A binder for this site on the lumazine-binding protein from Prevotellaceae faces a mixed chemical problem. A helix presents aromatic and aliphatic side chains, a neighboring strand offers backbone groups for hydrogen bonding, and charged residues lie around them. The binder has to cover the nonpolar surface without stranding polar groups away from both water and a partner.

Target sequence: MKKFLFFMILSIGLVFASCKKETPDPGYFAGIAAKGYYDLLLEGKYNDFVAGYNQPNRIPKGYHEQLLLNARMFMEQQQEEHKGLAGIHVLHAKADTARHVADVFLQMVYGDSTKEQVVVPMVLVHGDWKMR

Starting minibinder, 64 residues: SIKEEVFELFEETGIYAKKVEKVEETEDGLIIYYYDEDDELKELDLPFEVFENMKKSLEKIKKQ

Predicted structure:
Amino acid sequence: MKKFLFFMILSIGLVFASCKKETPDPGYFAGIAAKGYYDLLLEGKYNDFVAGYNQPNRIPKGYHEQLLLNARMFMEQQQEEHKGLAGIHVLHAKADTARHVADVFLQMVYGDSTKEQVVVPMVLVHGDWKMR
Amino acid sequence: SIKEEVFELFEETGIYAKKVEKVEETEDGLIIYYYDEDDELKELDLPFEVFENMKKSLEKIKKQ
């Protein structure tokens, strides 16, 4: 906000392609959160990625280690099959605000330039979107 | 520059943009014009409150 005191009236009428107006909604923030968690995974920050899962105060021993193992196995598989995870984009989110859940559709971009869609189920917990 | 800052925000939040064409600052927020993967020009109306909430959400995720 403080850095955005620019008024620019520059009309560059190069392309009159259909300009589709977008506005953020509750599912938009679920998308931001899911992408943010998977960026941690891409960066190899497995503990931080796992912390993005909705976890009760008392969890069974080994549950956290199981989530860590699953994350490492996912990344090892992508390294072997597709030369690793190179980028993540949000395709869209389907939010059910009454139930405080959303399904976020992420596009995984791999090192071999192939792409895959992954669905990340999310739940809103005390104002924070968590993976479930 | 504002375009660079918006482009970085898009990368962090997962909004794909080939290019940020233009950013207009209004009294209430930003209007961001960008080209998507299909070279379609998109207009995102981003109130300042929403813009700050996006940054807060990213900070929370990075700090956990």
């Amino acid at each position: 906000m403080k850095k955005f005191l620019f008024f620019m009236i520059l009309s560059i009428g190069l392309v009159f392609a259909s300009c589709k107006k977008e506005t953020p909604d509750p599912g938009y923030f679920a998308g931001i959160a899911a992408k943010g968690y998977y960026d941690l995974l891409l960066e190899g920050k497995y503990n931080d990625f796992v912390a993005g899962y909705n976890q009760p105060n008392r969890i069974p021993k080994g549950y956290h280690e199981q989530l860590l193992l699953n994350a490492r196995m996912f990344m090892e598989q992508q390294q072997e099959e597709h030369k690793g995870l190179a980028g993540i984009h949000v395709l869209h989110a389907k939010a059910d605000t009454a139930r405080h859940v959303a399904d976020v559709f992420l596009q995984m971009v791999y090192g071999d330039s192939t792409k895959e869609q992954v669905v990340v189920p999310m739940v809103l917990v005390h104002g924070d979107w968590k993976m479930r | 520059s504002i375009k660079e800052e918006v482009f970085e925000l898009f990368e962090e939040t997962g909004i794909y943009a080939k290019k940020v064409e233009k950013v207009e600052e209004t009294e209430d927020g930003l209007i961001i014009y960008y080209y998507d993967e299909d070279d379609e020009l998109k207009e995102l109306d981003l109130p300042f409150e929403v813009f700050e909430n996006m940054k807060k959400s990213l900070e929370k995720i990075k700090k956990q």

The structures described here are computational predictions, and every effect comes from scoring their binding interfaces, not from measurement.

At the start, the binder's second helix lays Val50, Met54, Leu58 and Ile61 along the target surface running from Pro24 to Tyr37. The loop after its first helix meets the target strand at Val90, and its third strand pairs with the backbone of target Lys20 and Glu22. Each trial mutates the reference, meaning the best design so far, which is initially the starting design.

## Trial 1: Ala17→Pro

Binder Ala17 lies in a loop and has no steady contact with the target. The proline variant is inferior by the score and cannot be placed confidently on the target. Proline restricts the backbone and removes an amide hydrogen, which may distort the adjoining stretch that meets the target strand.

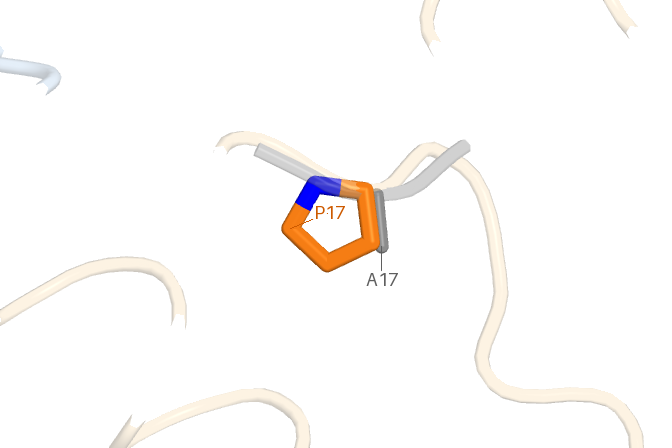
Ala17→Pro overlaid on the reference pose, with the old side chain gray and the new one orange; target residues, otherwise blue, are too distant to appear. Dashes in these pictures mark polar contacts in a single prediction; the text follows the consensus of the predictions, so the two can differ.

## Trial 2: Thr13→Asn

Thr13, in the binder's first helix, rests against target Ile32. Asparagine is predicted to diminish binding sharply, and no reliable pose emerges. A likely reason is that threonine's methyl group suits an aliphatic neighbor better than a polar amide does.

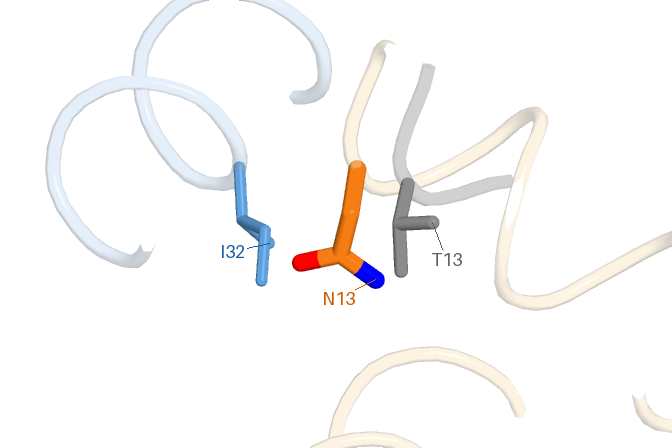
Thr13→Asn overlaid on the reference pose, beside target Ile32.

## Trial 3: Tyr16→Phe

The binder's loop residue Tyr16 lies against target His89, and phenylalanine removes only its hydroxyl. The mutation is predicted to be harmful. The binder's placement becomes uncertain, which suggests a role for the hydroxyl, although the starting contacts show no hydrogen bond from it to the target.

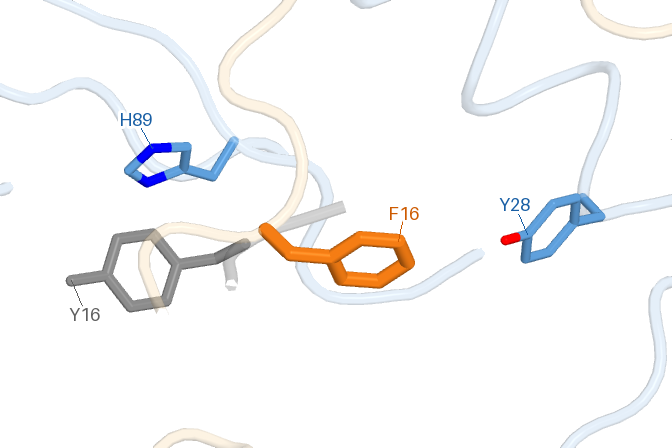
Tyr16→Phe overlaid on the reference pose, with target Tyr28 and His89.

## Trial 4: Phe48→Leu

Phe48 belongs to the binder's second helix and makes no lasting target contact. With leucine, the design is far inferior by the score and lacks a dependable pose. Interface contacts do not explain this; the ring may support the binder's own fold.

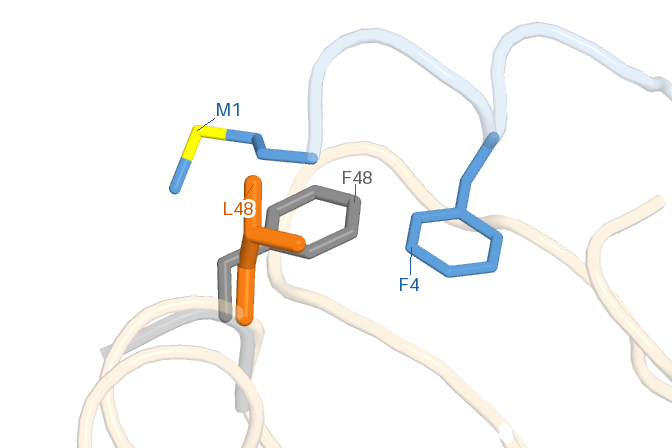
Phe48→Leu overlaid on the reference pose, with target Met1 and Phe4.

## Trial 5: Tyr34→Asn

From the binder's second strand, Tyr34 forms a hydrogen bond with target Glu22. Asparagine is predicted to diminish binding, leaving the arrangement of the complex unclear. Its amide can also donate hydrogen bonds, but probably lacks the reach of tyrosine.

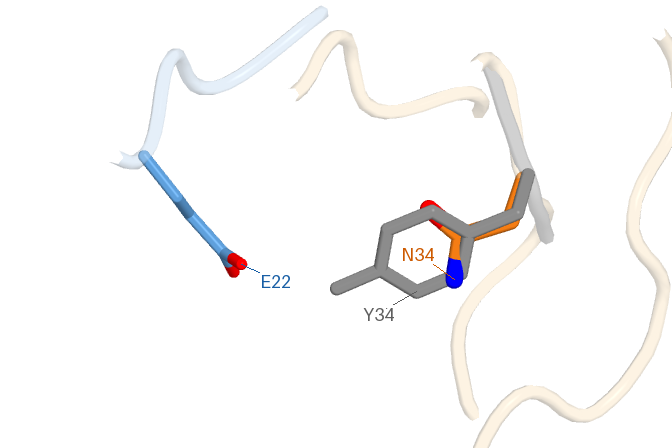
Tyr34→Asn overlaid on the reference pose, near target Glu22.

## Trial 6: Tyr16→Val

Here a small branched side chain replaces binder Tyr16, whose ring touches target His89. The result is far inferior by the score, with no trustworthy pose. Since phenylalanine costs less, both the ring and the hydroxyl seem to contribute.

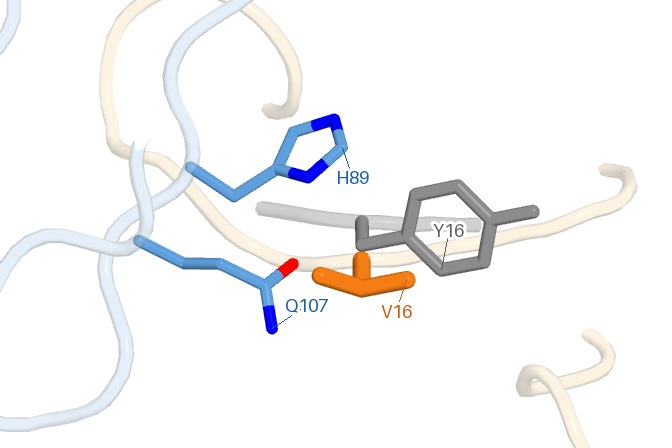
Tyr16→Val overlaid on the reference pose, with target His89 and Gln107.

## Trial 7: Asn53→Glu

Asn53, in the binder's second helix, leans on target Phe29. The glutamate variant is superior by the score and becomes the reference. Glu53 touches the same ring, so the contacts leave the gain unexplained. Glutamate favors helices more than asparagine does and may steady this one, while its methylene groups lie against the ring.

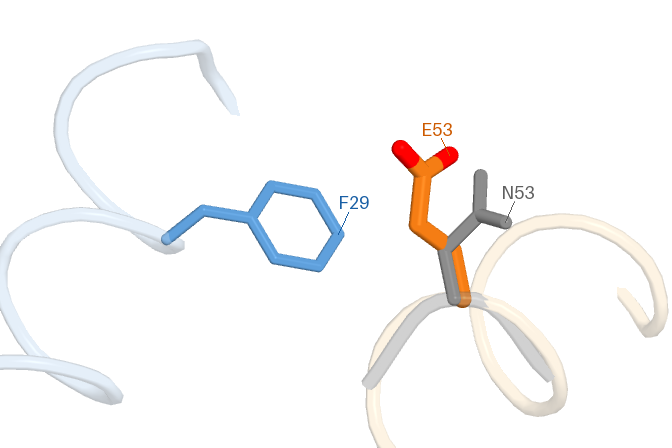
Asn53→Glu beside target Phe29.

## Trial 8: Tyr34→Trp

In the reference, now carrying Glu53, binder Tyr34 still hydrogen bonds to target Glu22. Tryptophan is predicted to be very harmful, and its contacts cannot be assigned with confidence. Taken with the asparagine result, this suggests that the position depends on tyrosine's particular shape and hydroxyl placement.

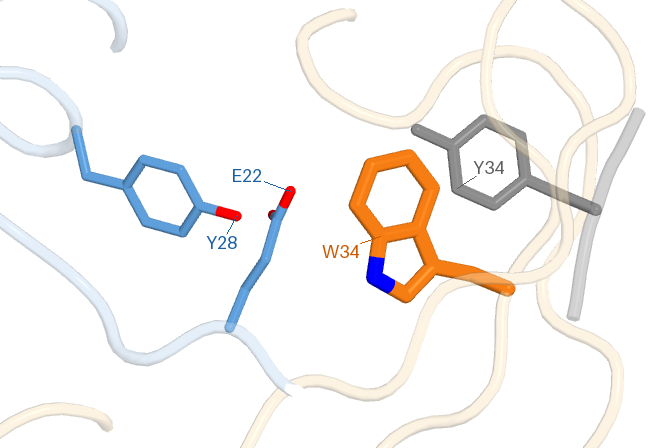
Tyr34→Trp with target Glu22 and Tyr28.

## Trial 9: Thr13→Asn

Asparagine again replaces binder Thr13 next to target Ile32, this time in the presence of Glu53. Predicted binding diminishes greatly, and the pose is once more unresolved. The change in the second helix apparently cannot offset the loss of this small nonpolar contact.

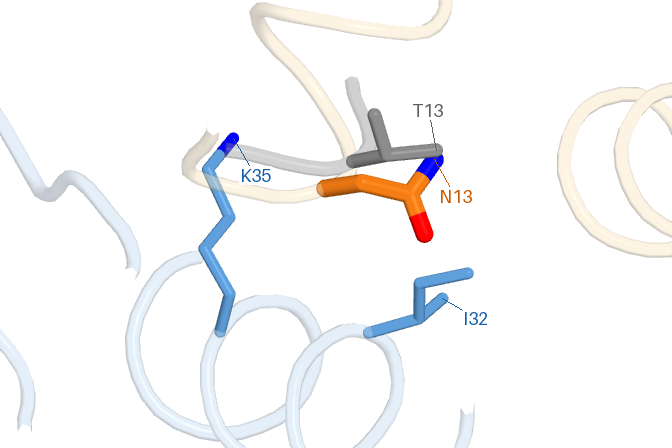
Thr13→Asn overlaid on the reference pose, with target Ile32 and Lys35.

## Trial 10: Gly14→Phe

Binder Gly14 links its loop to target Val90 through a hydrogen bond between the two backbones. The phenylalanine variant proves inferior by the score and finds no convincing placement. A bulky ring may hold the backbones apart, or the loop may need a conformation that only glycine adopts easily.

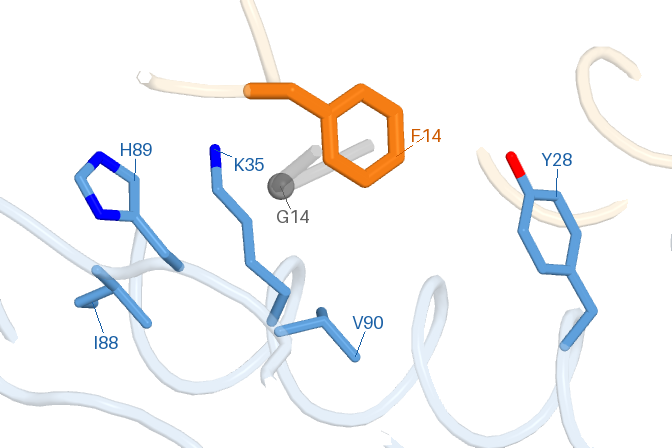
Gly14→Phe overlaid on the reference pose, among target Tyr28, Lys35, Ile88, His89 and Val90.

## Trial 11: Glu53→Trp

Binder Glu53 contacts target Phe29, so this mutation offers one aromatic ring to another. It is predicted to diminish binding severely, and the model settles on no clear pose. The indole may be too bulky for a spot that accommodates asparagine and glutamate.

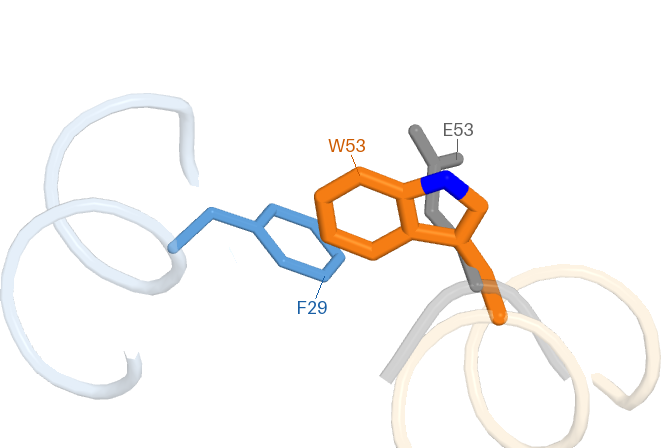
Glu53→Trp overlaid on the reference pose, beside target Phe29.

## Trial 12: Gln64→Ser

The binder's terminal Gln64 touches target Tyr37 and Ala51 and hydrogen bonds to the backbone of target Asp48. Serine leaves the design far inferior by the score, its position on the target doubtful. The shorter side chain probably cannot reach these partners.

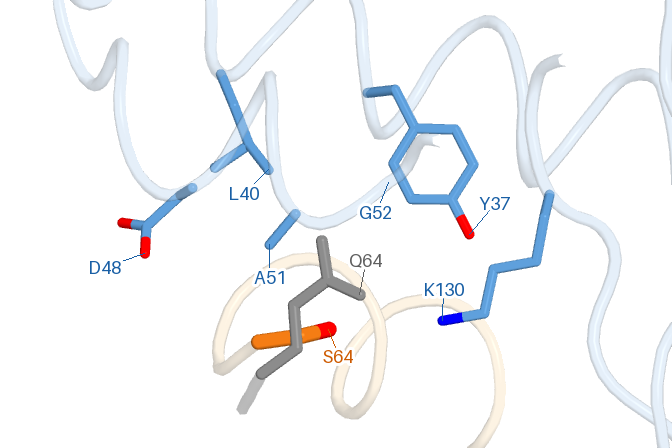
Gln64→Ser with target Tyr37, Leu40, Asp48, Ala51, Gly52 and Lys130.

## Trial 13: Leu44→Asp

Leu44, on the binder's third strand, sits against target Glu22 and Pro24. Aspartate is predicted to be strongly harmful. No reliable complex results, plausibly because a carboxylate covers proline poorly and repels the target glutamate.

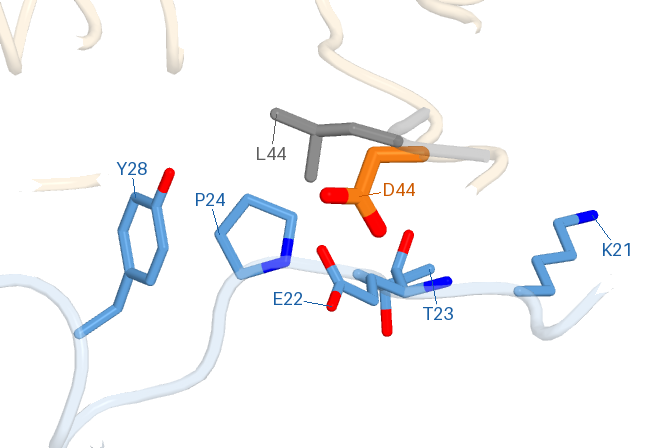
Leu44→Asp overlaid on the reference pose, with target Lys21, Glu22, Thr23, Pro24 and Tyr28.

## Trial 14: Leu58→Pro

Binder Leu58 meets target Ile32 from within the second helix. By the score, proline is far inferior, and the pose is uncertain. It probably both removes a hydrophobic contact and kinks the helix that carries much of the interface.

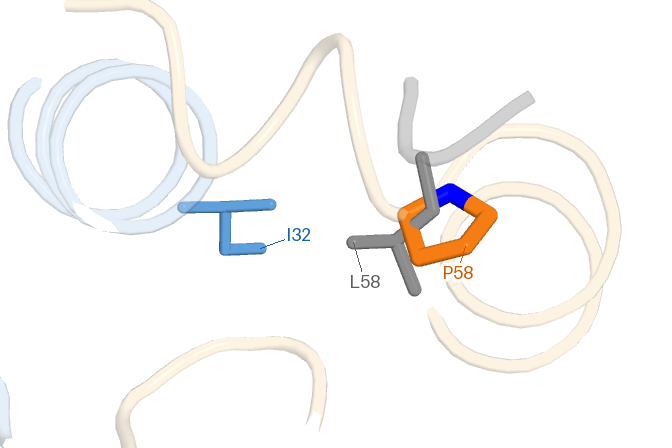
Leu58→Pro overlaid on the reference pose, beside target Ile32.

## Trial 15: Leu41→Ile

Leu41, on the binder's third strand, contacts target Cys19. The swap to its isomer is predicted to be harmless but of no real benefit, so the reference keeps leucine. Ile41 only grazes target Cys19 and Lys20, suggesting that close packing here matters little.

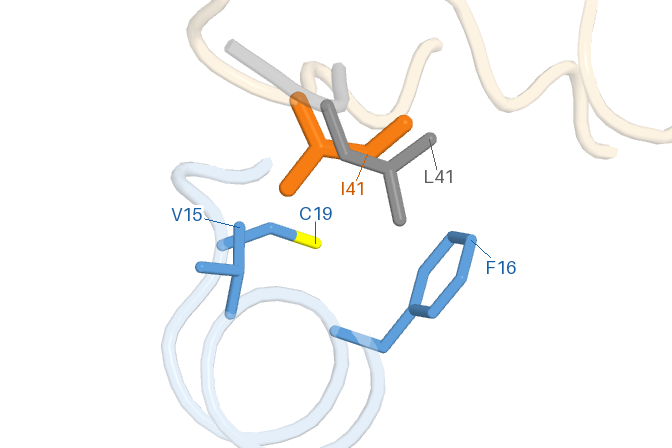
Leu41→Ile with target Val15, Phe16 and Cys19.

## Trial 16: Lys60→Ser

Lys60, in the binder's second helix, forms a salt bridge with target Asp128. Serine is predicted to diminish binding greatly and gives no well-defined pose. Loss of the charge pair is the simplest inference, perhaps compounded by serine's weaker preference for helices.

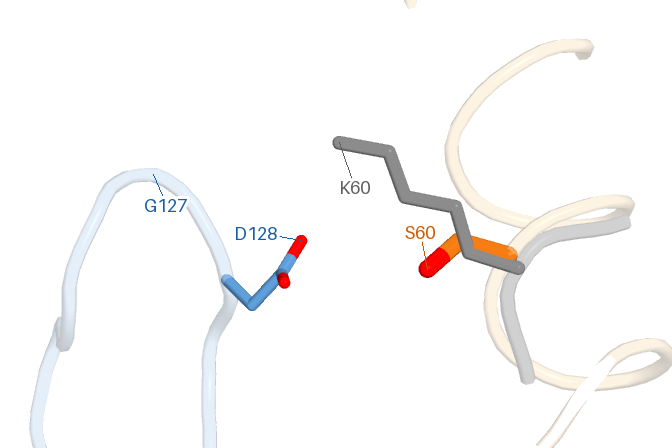
Lys60→Ser with target Gly127 and Asp128.

## Trial 17: Leu46→Gly

Leu46, on the binder's third strand, only brushes target Pro24. Removing its side chain is predicted to boost binding greatly, and the variant becomes the reference.

Gly46 itself makes only glancing contact with target Glu22 and Pro24, but the binder shifts. Its Tyr16 gives up target His89 and gains a backbone-to-backbone hydrogen bond with target Val90. Its Tyr34 now both lies against target Tyr28 and hydrogen bonds to it, while the backbones of binder Glu11 and Glu12 lose their hydrogen bonds to target Lys35. The extra room or flexibility of glycine may let the binder settle into this arrangement.

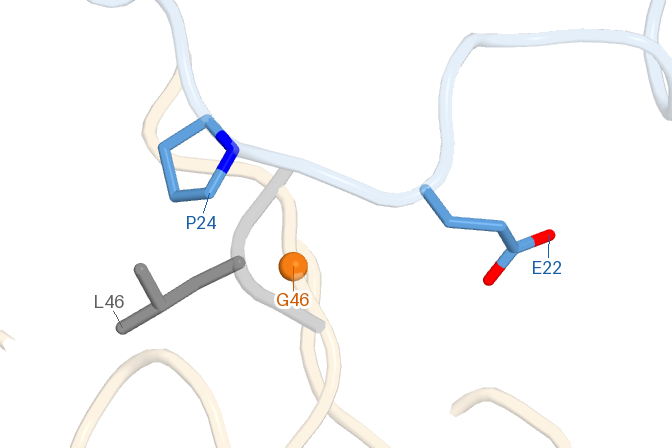
Leu46→Gly with target Glu22 and Pro24, the previous binder overlaid on the new pose.

## The resulting design and its interface

The best design carries Asn53→Glu + Leu46→Gly. It is far superior to the start by the score, and its interface is predicted with confidence.

Final sequence: SIKEEVFELFEETGIYAKKVEKVEETEDGLIIYYYDEDDELKELDGPFEVFEEMKKSLEKIKKQ

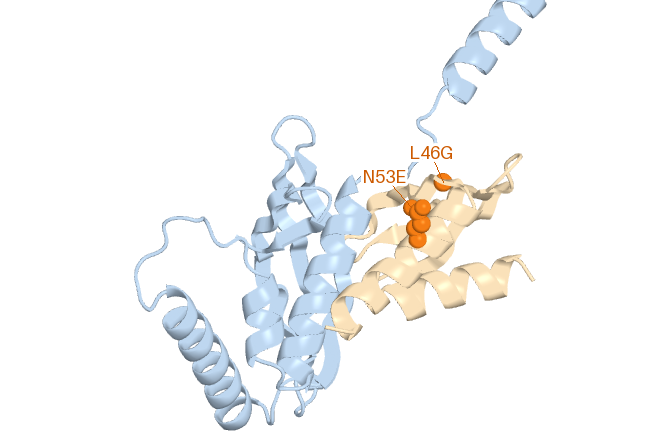
The final complex, with the target pale blue, the binder pale orange and the Asn53→Glu + Leu46→Gly sites as orange spheres.

The predictions favor a binder that covers target Pro24 and the helical face from Tyr28 to Tyr37 with largely nonpolar side chains. Binder Thr13, Ile15, Met54 and Leu58 surround target Ile32, while binder Leu44, Val50 and Ile61 extend the cover on either side. Of these, only positions 13, 44 and 58 are tested by mutation.

Around this patch, the favored polar groups have specific reach. Binder Gly14 and Tyr16 pair with the backbone of target Val90, and binder Tyr34 engages target Tyr28; tyrosine outperforms both alternatives tried at each of its two positions. In and just beyond the second helix, the predictions prefer glutamate at 53, lysine at 60 and glutamine at 64. Their contacts depend on the pose, however: in the final model the salt bridges come from binder Lys62, to target Asp39 and Glu43, and no longer from Lys60. Glycine is favored over leucine at 46, apparently for the fit it allows elsewhere.

The predictions argue against bulky rings at binder positions 14 and 53, an amide at 13, a negative charge at 44, short side chains at 60 and 64, and proline at 17 or 58. They also favor keeping Phe48, even though it has no steady contact with the target.